Substitutions in a minibinder against a metallo-beta-lactamase domain

The surface covered by this binder combined a largely hydrophobic patch, formed by helices, with neighbouring loops that carried both nonpolar and charged side chains. It belonged to a metallo-beta-lactamase domain-containing protein from Candidatus Desantisbacteria, and the binder was a helical miniprotein of 76 residues. Nothing was measured experimentally: all structures and binding effects were computational predictions.

Target sequence: MTVKTVVVGELETNCYIIGDKENYAIIDPGADAKKIMMKMVKMVSGTSQSQTPFSKPVPIILTHAHPDHLGAAGEITGELKGQIYLHSLDSEWLKHIFGSLFPGLRNVEDNEIIKVGSIELRVIYTPGHTQGSICLYLEREGTLFSGDTLFAAGVGRTDLPGGDEESLRSSLKRLWTLPDSVKVYPGHGPQTTIKNEKGATGEIDGN

Starting binder sequence: QSMGMRLYKILEKIYTRAPDYEGASSKPDLQYLEDEINALKKKVEAANIEESQRQFFLEEVEKLRQKLEALRKKFS

Predicted structure:
Amino acid sequence: MTVKTVVVGELETNCYIIGDKENYAIIDPGADAKKIMMKMVKMVSGTSQSQTPFSKPVPIILTHAHPDHLGAAGEITGELKGQIYLHSLDSEWLKHIFGSLFPGLRNVEDNEIIKVGSIELRVIYTPGHTQGSICLYLEREGTLFSGDTLFAAGVGRTDLPGGDEESLRSSLKRLWTLPDSVKVYPGHGPQTTIKNEKGATGEIDGN
Amino acid sequence: QSMGMRLYKILEKIYTRAPDYEGASSKPDLQYLEDEINALKKKVEAANIEESQRQFFLEEVEKLRQKLEALRKKFS
């Protein structure tokens, strides 16, 4: 499995492109659709056997419904024809923003498996930053895409619309049950591990 | 770009530039924040959007005003 990071927008959101030889997905395309698409073309052209590098739909997976994580999603799905996955509780928020004009949206729930070729992403429901925040756990690869729930040396803020501190504490306790060696790819800033964040301070646990 | 998305980007910018004390100055410009919140409110009131969308954004503006009021008490 390949993971590429594209830092996008004013808020420097980490957009992740994951894939194998033929199957790709994009996590949190927050801005800069052209930059993300150029990265996709470079990845596919290095492994593609055809002159149509996007012959299969490329799903977009949103960790939560903040604009800096979804701002390029509409433009990209127009080109790549993938479904956009989002937790149902954050989908209700998008109805208010777009008046139900966000095409291709598919709701996901806790413990659901999103398949990208041989890659399996398990949805972990992790409310706190938003009501519908999720993490994506790739057990086989030992990888977690944490959105804005867990960062290197920090956790998501809970004082924005839909935030809740008690929910975040419960969500973090759930993440602490993952193996220590799991690599964490957050929505902003550098990657980390469960071990680093769980072991660095007891204050993060349940915080 | 829908009007709802444009309004939400403004809302997000205010939240991001409003006092995140963990990552920003400990003494925010409260008058600047008030002016930005009031400007957003006027945009929401004038926007060509559905009433359900308008109510959502007005509720978010009110949450920002409550946040501003809390900051005024903290720095008074």

In the starting model, the binder's first helix placed M5 against target P67 and F98, Y8 against target P67, W93 and I97, and Y15 against the target loop residues L160 and P161. From its third helix, Q53 hydrogen-bonded to the target backbone at H96 and I97, F56 rested on target W93 and H96, and E60 met target P161. Each step altered the best design so far, called the template, and substitutions always refer to the binder.

Step 1. Predicted engagement of the target by the Y8→W variant waned. The tyrosine, in the first helix, had nestled among target P67, W93 and I97, whereas the tryptophan variant could not be placed reliably. The larger ring may have been hard to accommodate in this particular design, and the template stayed as it was.

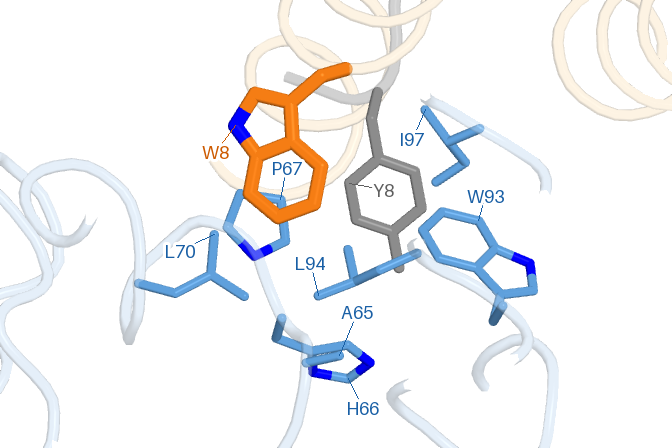
Y8→W is shown with the old side chain in gray, the new one in orange, and target residues including P67, W93 and I97 in blue. Throughout, dashed lines are the polar contacts of just the one model drawn; the discussion ignores those that don't recur across predictions.

Step 2. G4→Y appeared inconsequential for predicted binding. Glycine had only grazed target I97, while tyrosine reached target P67, I97 and F98. The binder shifted, and among other changes its E12 gained a salt bridge to target R157, its M5 left target F98, and its Q53 lost the hydrogen bond to target H96. Gains and losses plausibly cancelled, and the substitution was not kept.

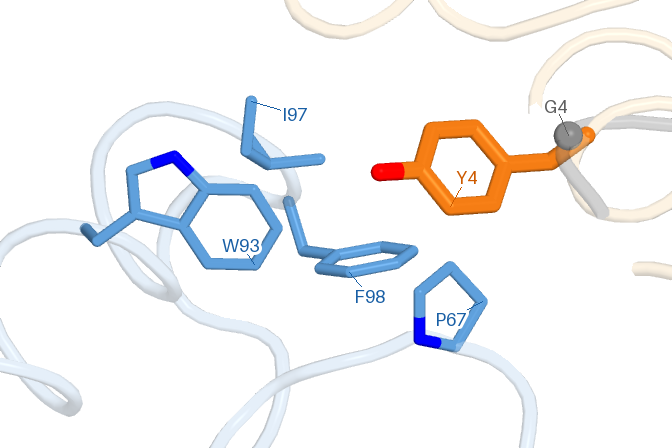
G4→Y is shown with target P67, W93, I97 and F98, the old binder overlaid on the new pose.

Step 3. As I read the prediction, Y15→L was a loss for binding. Tyrosine had lain against target L160 and P161, and with leucine no dependable binding arrangement emerged. Hydrophobic character alone seemed insufficient at this first-helix position, so the template kept its tyrosine.

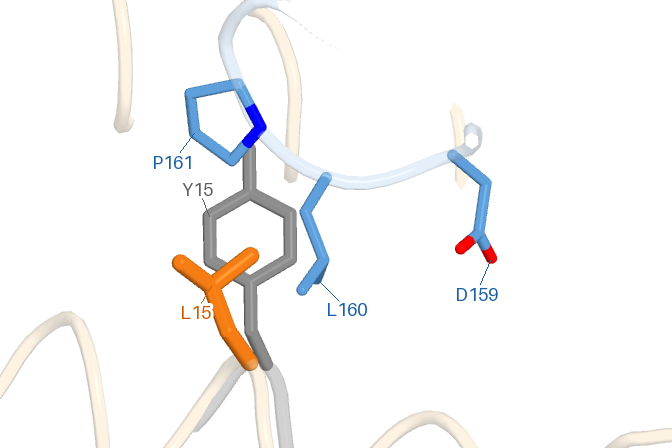
Y15→L is overlaid on the earlier pose beside target D159, L160 and P161.

Step 4. The E12→Q + F57→M change hurt modelled binding. Binder E12 had sat near the similarly negative target D68, and binder F57, in the third helix, had just brushed target H96. Although an amide should have eased that repulsion, the variant's placement was uncertain. Neither substitution could be blamed separately, and both were dropped.

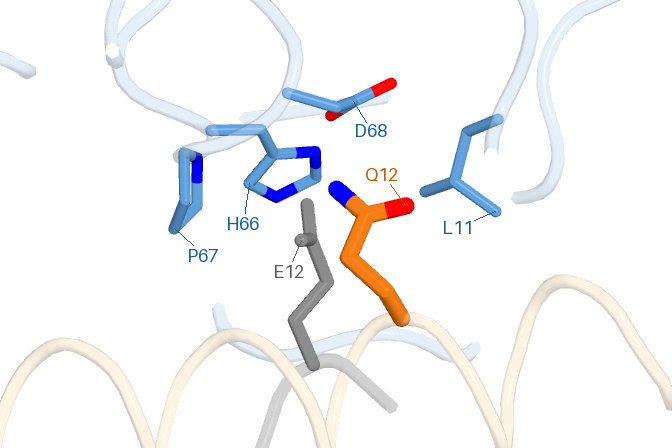
E12→Q is overlaid on the earlier pose near target L11, H66, P67 and D68.

Step 5. Where P19→R was made, the binder's predicted affinity climbed sharply. Proline had scarcely reached target R157. Arginine lay against target D159, though it also brought a positive charge close to target R157, and binder E50 picked up contact with target G99. A long, basic side chain may have suited the acidic aspartate, and removing proline may also have relaxed the first helix. This variant became the template.

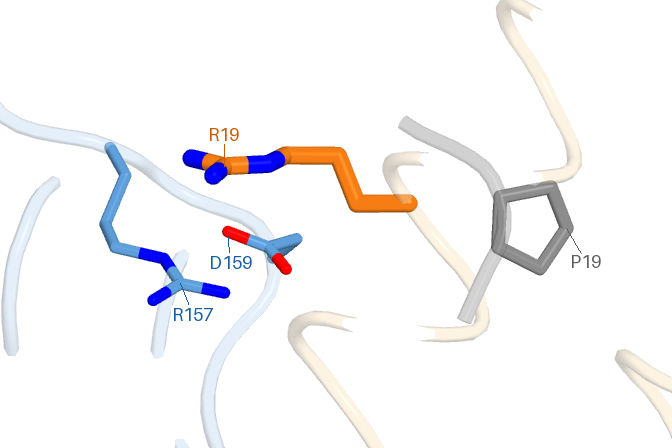
P19→R is shown with target R157 and D159, the old binder overlaid on the new pose.

Step 6. Computed engagement of the target by the R19→P + G23→A variant waned greatly. The restored proline gave up the contact with target D159, and position 23 made no lasting contact with either side chain. Binder Y8 also lost target P161, and binder T16 lost a hydrogen bond to target R157. Undoing the previous gain was the likelier cause, though this pair alone could not establish that. Neither substitution was retained.

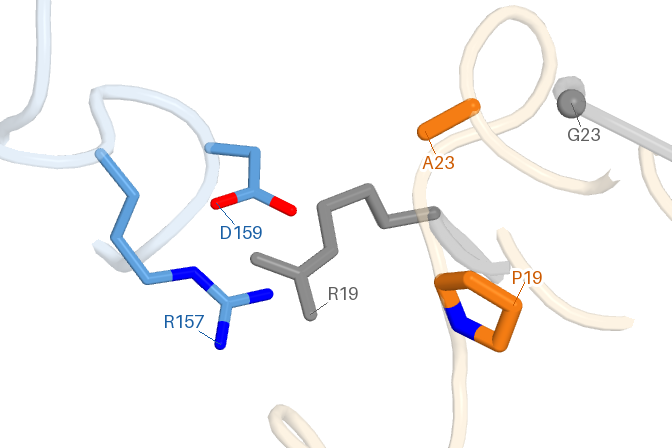
R19→P + G23→A is shown with target R157 and D159.

Step 7. Y8→W + Q66→E appeared beneficial to predicted binding. In this template, binder Y8 had touched target H66, P67, W93, I97 and P161. Tryptophan surrendered a hydrogen bond to target H66 but kept all those neighbours and added target L160. Binder position 66, in the third helix, had no consistent contact before or after. Since tryptophan alone had hurt in step 1, its broad ring may have depended on binder R19 or the new glutamate. Both substitutions entered the template.

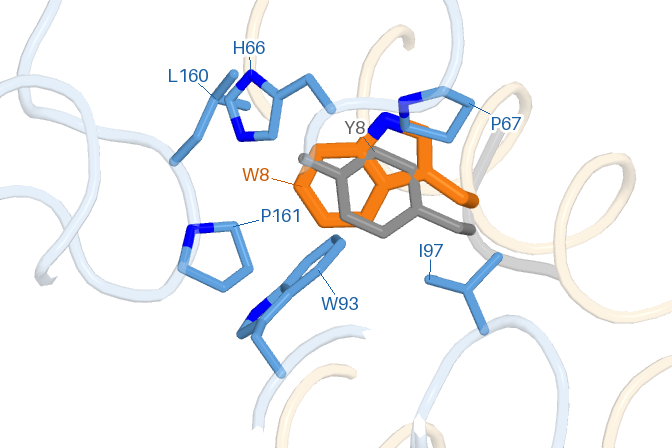
Y8→W is shown among target H66, P67, W93, I97, L160 and P161.

Step 8. The way I saw it, G23→A was a non-event for modelled binding. Neither glycine nor alanine held any stable contact with the target from this first-helix site, and the template kept glycine. The result strengthened the inference that the return to proline had caused the loss in step 6.

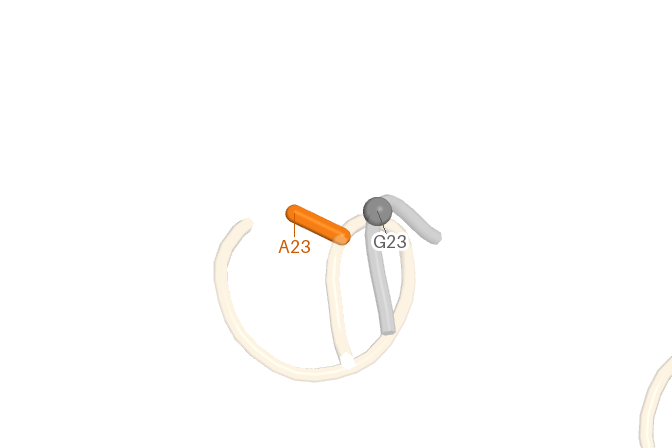
G23→A is shown with no target residue near enough to be drawn.

Step 9. The Y15→N change hurt predicted binding badly. Tyrosine had spanned target D159, L160 and P161, but asparagine reached only L160. Binder L11 gained contact with target P161, and binder K67 hydrogen-bonded to the backbone of target D159, without making up the difference. A small polar amide probably covered too little of this loop, and it was discarded.

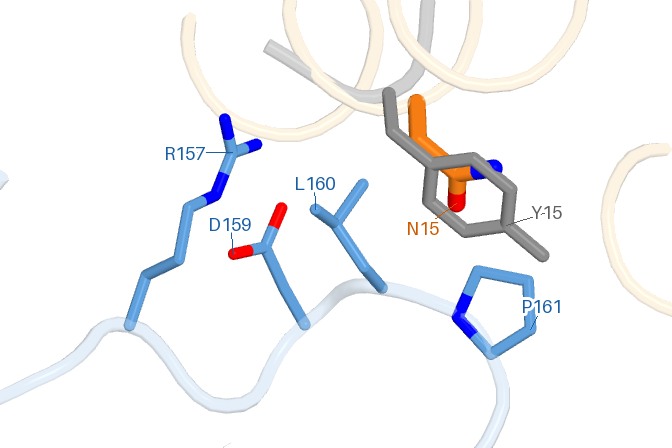
Y15→N is shown beside target R157, D159, L160 and P161.

Step 10. Where G4→P + A18→V was made, the binder's computed affinity climbed. Glycine had only skimmed target I97, whereas proline settled against target F98; position 18 had no regular contact either way. Binder W8 exchanged target I97 for F98, and binder F56 took up target I97. Meanwhile binder E50 left target G99, and binder Q53 lost its bond to target H96. Proline is often tolerated near the start of a helix and may have supplied useful nonpolar surface, but its effect was not separated from that of valine. Both were carried forward.

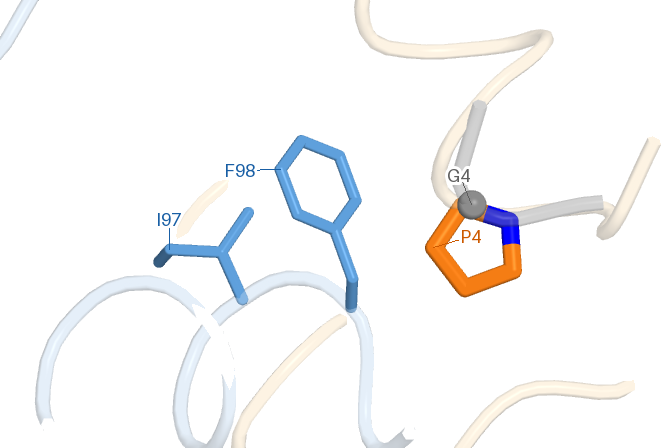
G4→P is shown beside target I97 and F98.

Step 11. Predicted engagement of the target by the Q53→E + E60→I variant fell steeply. In the third helix, Q53 had touched target I97 and hydrogen-bonded to its backbone, while E60 had leaned on target P161. The variant yielded no trustworthy pose. Glutamate cannot donate a hydrogen bond as glutamine does, which offered one explanation, but isoleucine could equally have contributed. The template was unchanged.

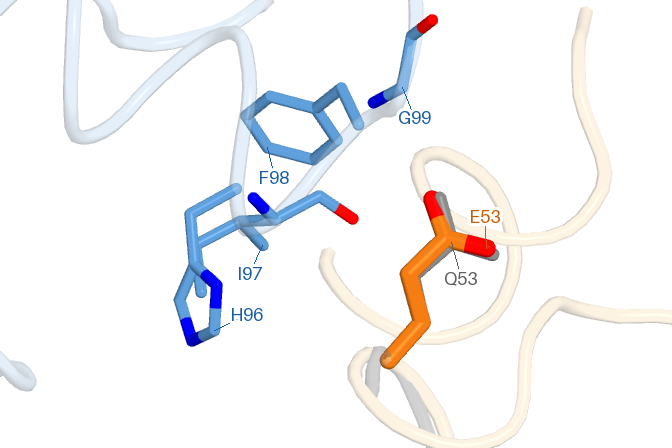
Q53→E is overlaid on the earlier pose near target H96, I97, F98 and G99.

Step 12. Y15→E appeared highly detrimental to modelled binding. The ring that had covered target L160 and P161 was gone, and the binder could not be positioned with confidence. A carboxylate was presumably a poor partner for those nonpolar residues, especially with target D159 nearby. Tyrosine stayed.

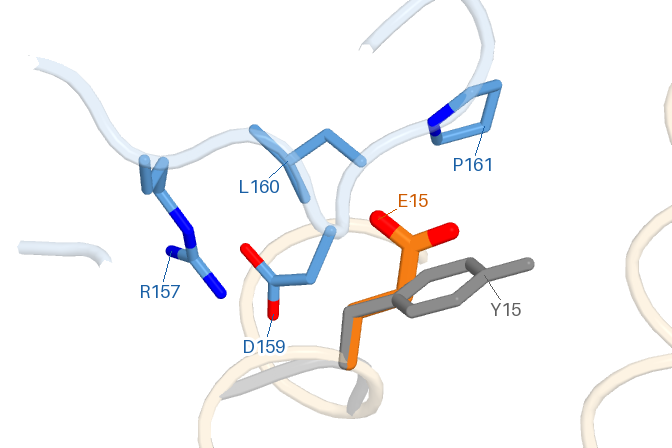
Y15→E is overlaid on the earlier pose beside target R157, D159, L160 and P161.

Step 13. To my eye, Y15→H + F56→Y was a loss for predicted binding. Histidine preserved the contacts with target L160 and P161 and added a hydrogen bond to the backbone of target D159. Tyrosine at binder position 56 kept target I97 but lost P161, while binder F57 gained contact with target I97. Either the smaller ring at 15 or the lost contact at 56 might have outweighed the new bond, and the pair was set aside.

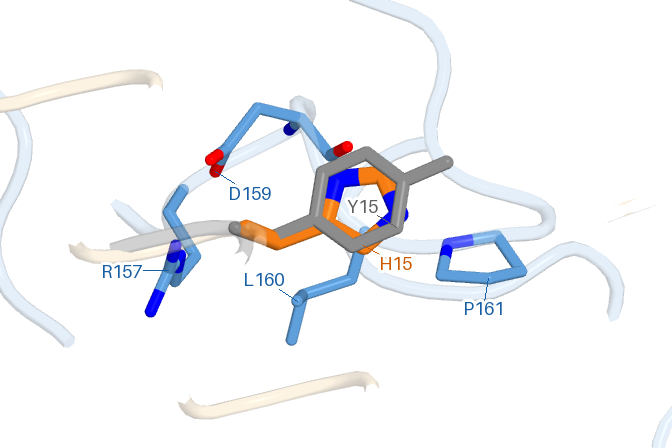
Y15→H is shown beside target R157, D159, L160 and P161.

Step 14. The Y15→R change severely hurt computed binding. Tyrosine's contacts with target L160 and P161 gave way to a complex too uncertain to interpret, and arginine was rejected. Together with the leucine, asparagine and glutamate results, this suggested that the loop favored a broad aromatic face, which neither length nor charge could replace.

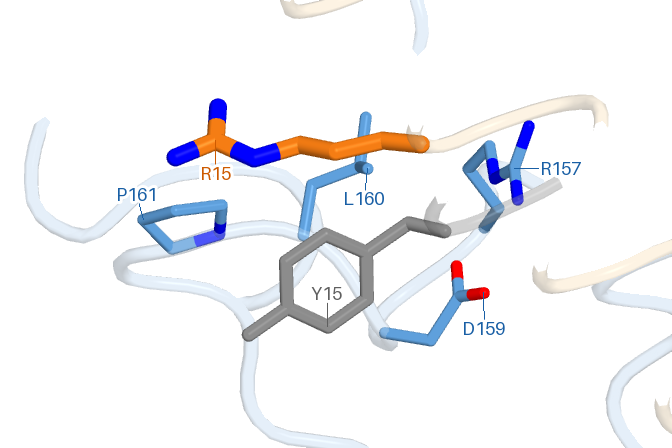
Y15→R is shown with target R157, D159, L160 and P161.

Step 15. Where E60→L was made, the binder's expected affinity dropped a long way. Leucine touched target P161 just as glutamate had, so the local contact did not explain the result. Elsewhere, binder P4 and W8 both lost target F98, and binder F56 traded target P161 for H96. This third-helix substitution may have disturbed the fit across the interface, and the template retained glutamate.

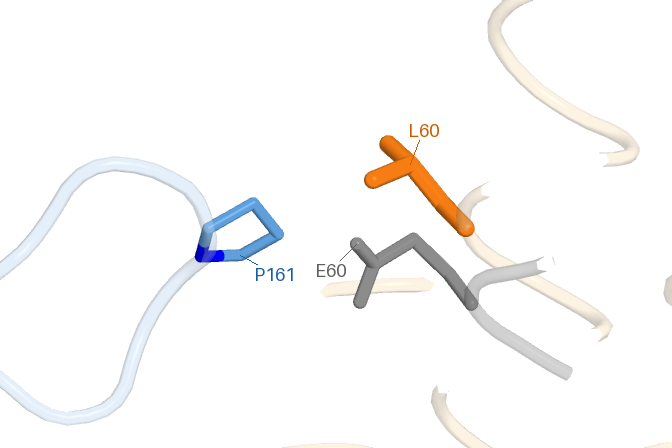
E60→L is shown next to target P161.

Step 16. Modelled engagement of the target by the E12→D + R19→M variant waned drastically. Binder E12 had rested on target L160, whereas the shorter aspartate merely grazed target P67. Binder R19, still near target R157, had in this template touched target G206 and hydrogen-bonded to its backbone; methionine made only glancing contact with target R157 and D159. Both first-helix positions thus lost interactions, and either could have driven the decline. Neither substitution was kept.

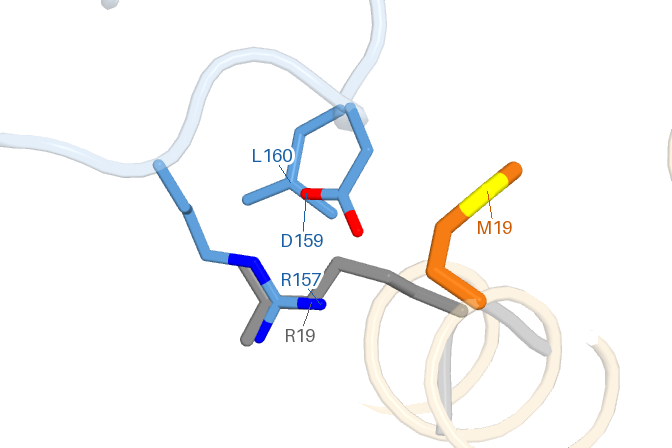
R19→M is shown with target R157, D159 and L160, the old binder overlaid on the new pose.

Step 17. P4→H + M5→G appeared strongly detrimental to predicted binding. Histidine maintained proline's contact with target F98, but glycine hardly reached that ring where methionine had lain against it, and binder W8 lost it too. Removing methionine may have uncovered the hydrophobic patch or loosened the first helix, although histidine's share remained unknown. The template stood.

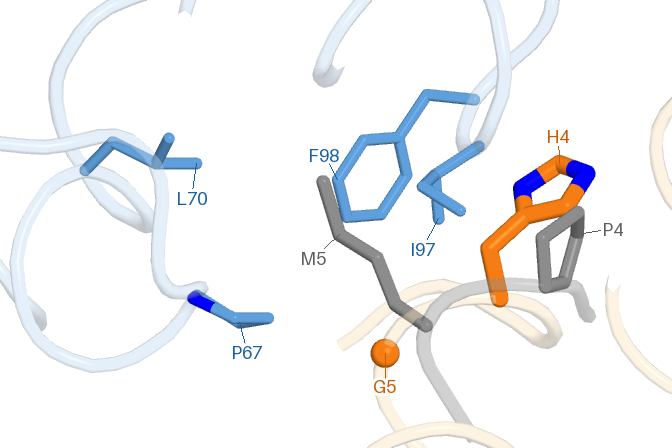
P4→H + M5→G is shown with target P67, L70, I97 and F98.

Step 18. On my reading of the prediction, F57→K was a large loss for binding. Phenylalanine had only brushed target I97. Lysine hydrogen-bonded to that residue's backbone, but binder Q53 lost its own bond there, while binder F56 gained contact with target H96. Lysine may have displaced the glutamine, or the phenylalanine may have supported the binder's own fold. The substitution was not adopted.

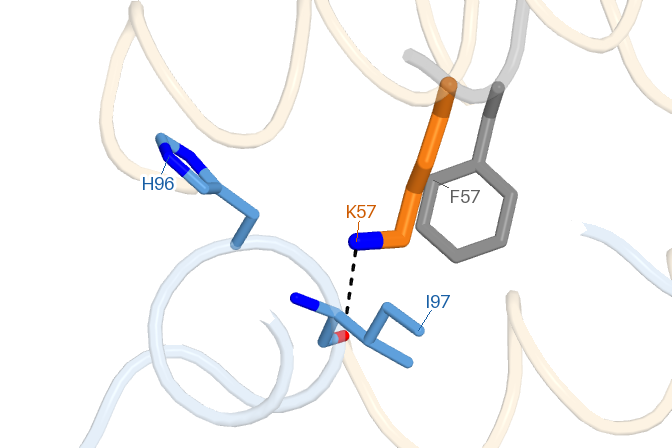
F57→K is shown beside target H96 and I97.

The best design overall was the template formed in step 10, which carried G4→P + Y8→W + A18→V + P19→R + Q66→E. It was predicted to bind far better than the starting design, and its interface was modelled with confidence.

Final binder sequence: QSMPMRLWKILEKIYTRVRDYEGASSKPDLQYLEDEINALKKKVEAANIEESQRQFFLEEVEKLREKLEALRKKFS

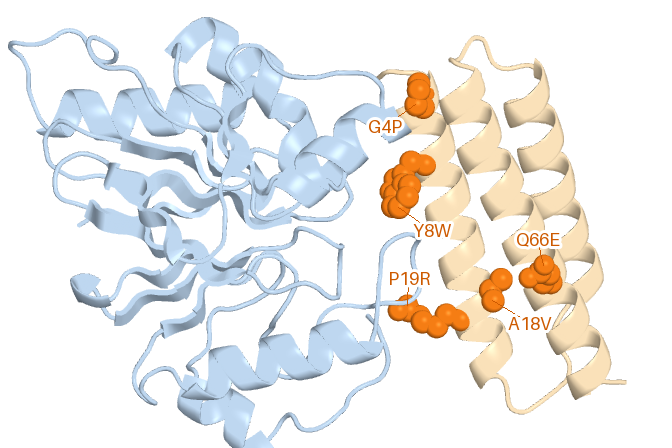
The whole final complex is shown with the target in pale blue, the binder in pale orange, and side chains that differ from the start as orange spheres.

Taken together, the predictions favored a binder that covered both the target's hydrophobic helical patch and its L160 and P161 loop. Nonpolar P4 and M5 on the binder met target F98, while binder W8 bridged the two regions, although tryptophan was favored only alongside other substitutions. Binder position 15 preferred tyrosine's broad ring to every replacement tried alone. Arginine at binder position 19 gave the only gain traced to a single substitution, and in the final model it bonded to the backbone of target G206 while binder T16 bonded to target R157.

On the binder's third helix, the favored arrangement had a glutamine at 53 bonding to the backbone of target I97, a phenylalanine at 56 spanning target I97 and P161, and a glutamate at 60 beside target P161. The predictions argued against small, aliphatic or charged residues at binder position 15, proline at 19, lysine at 57 and leucine at 60. Less directly, since the evidence came from pairs, they also favored keeping binder M5 and E12, and they gave no support to adding a hydrogen bond at the cost of existing contacts.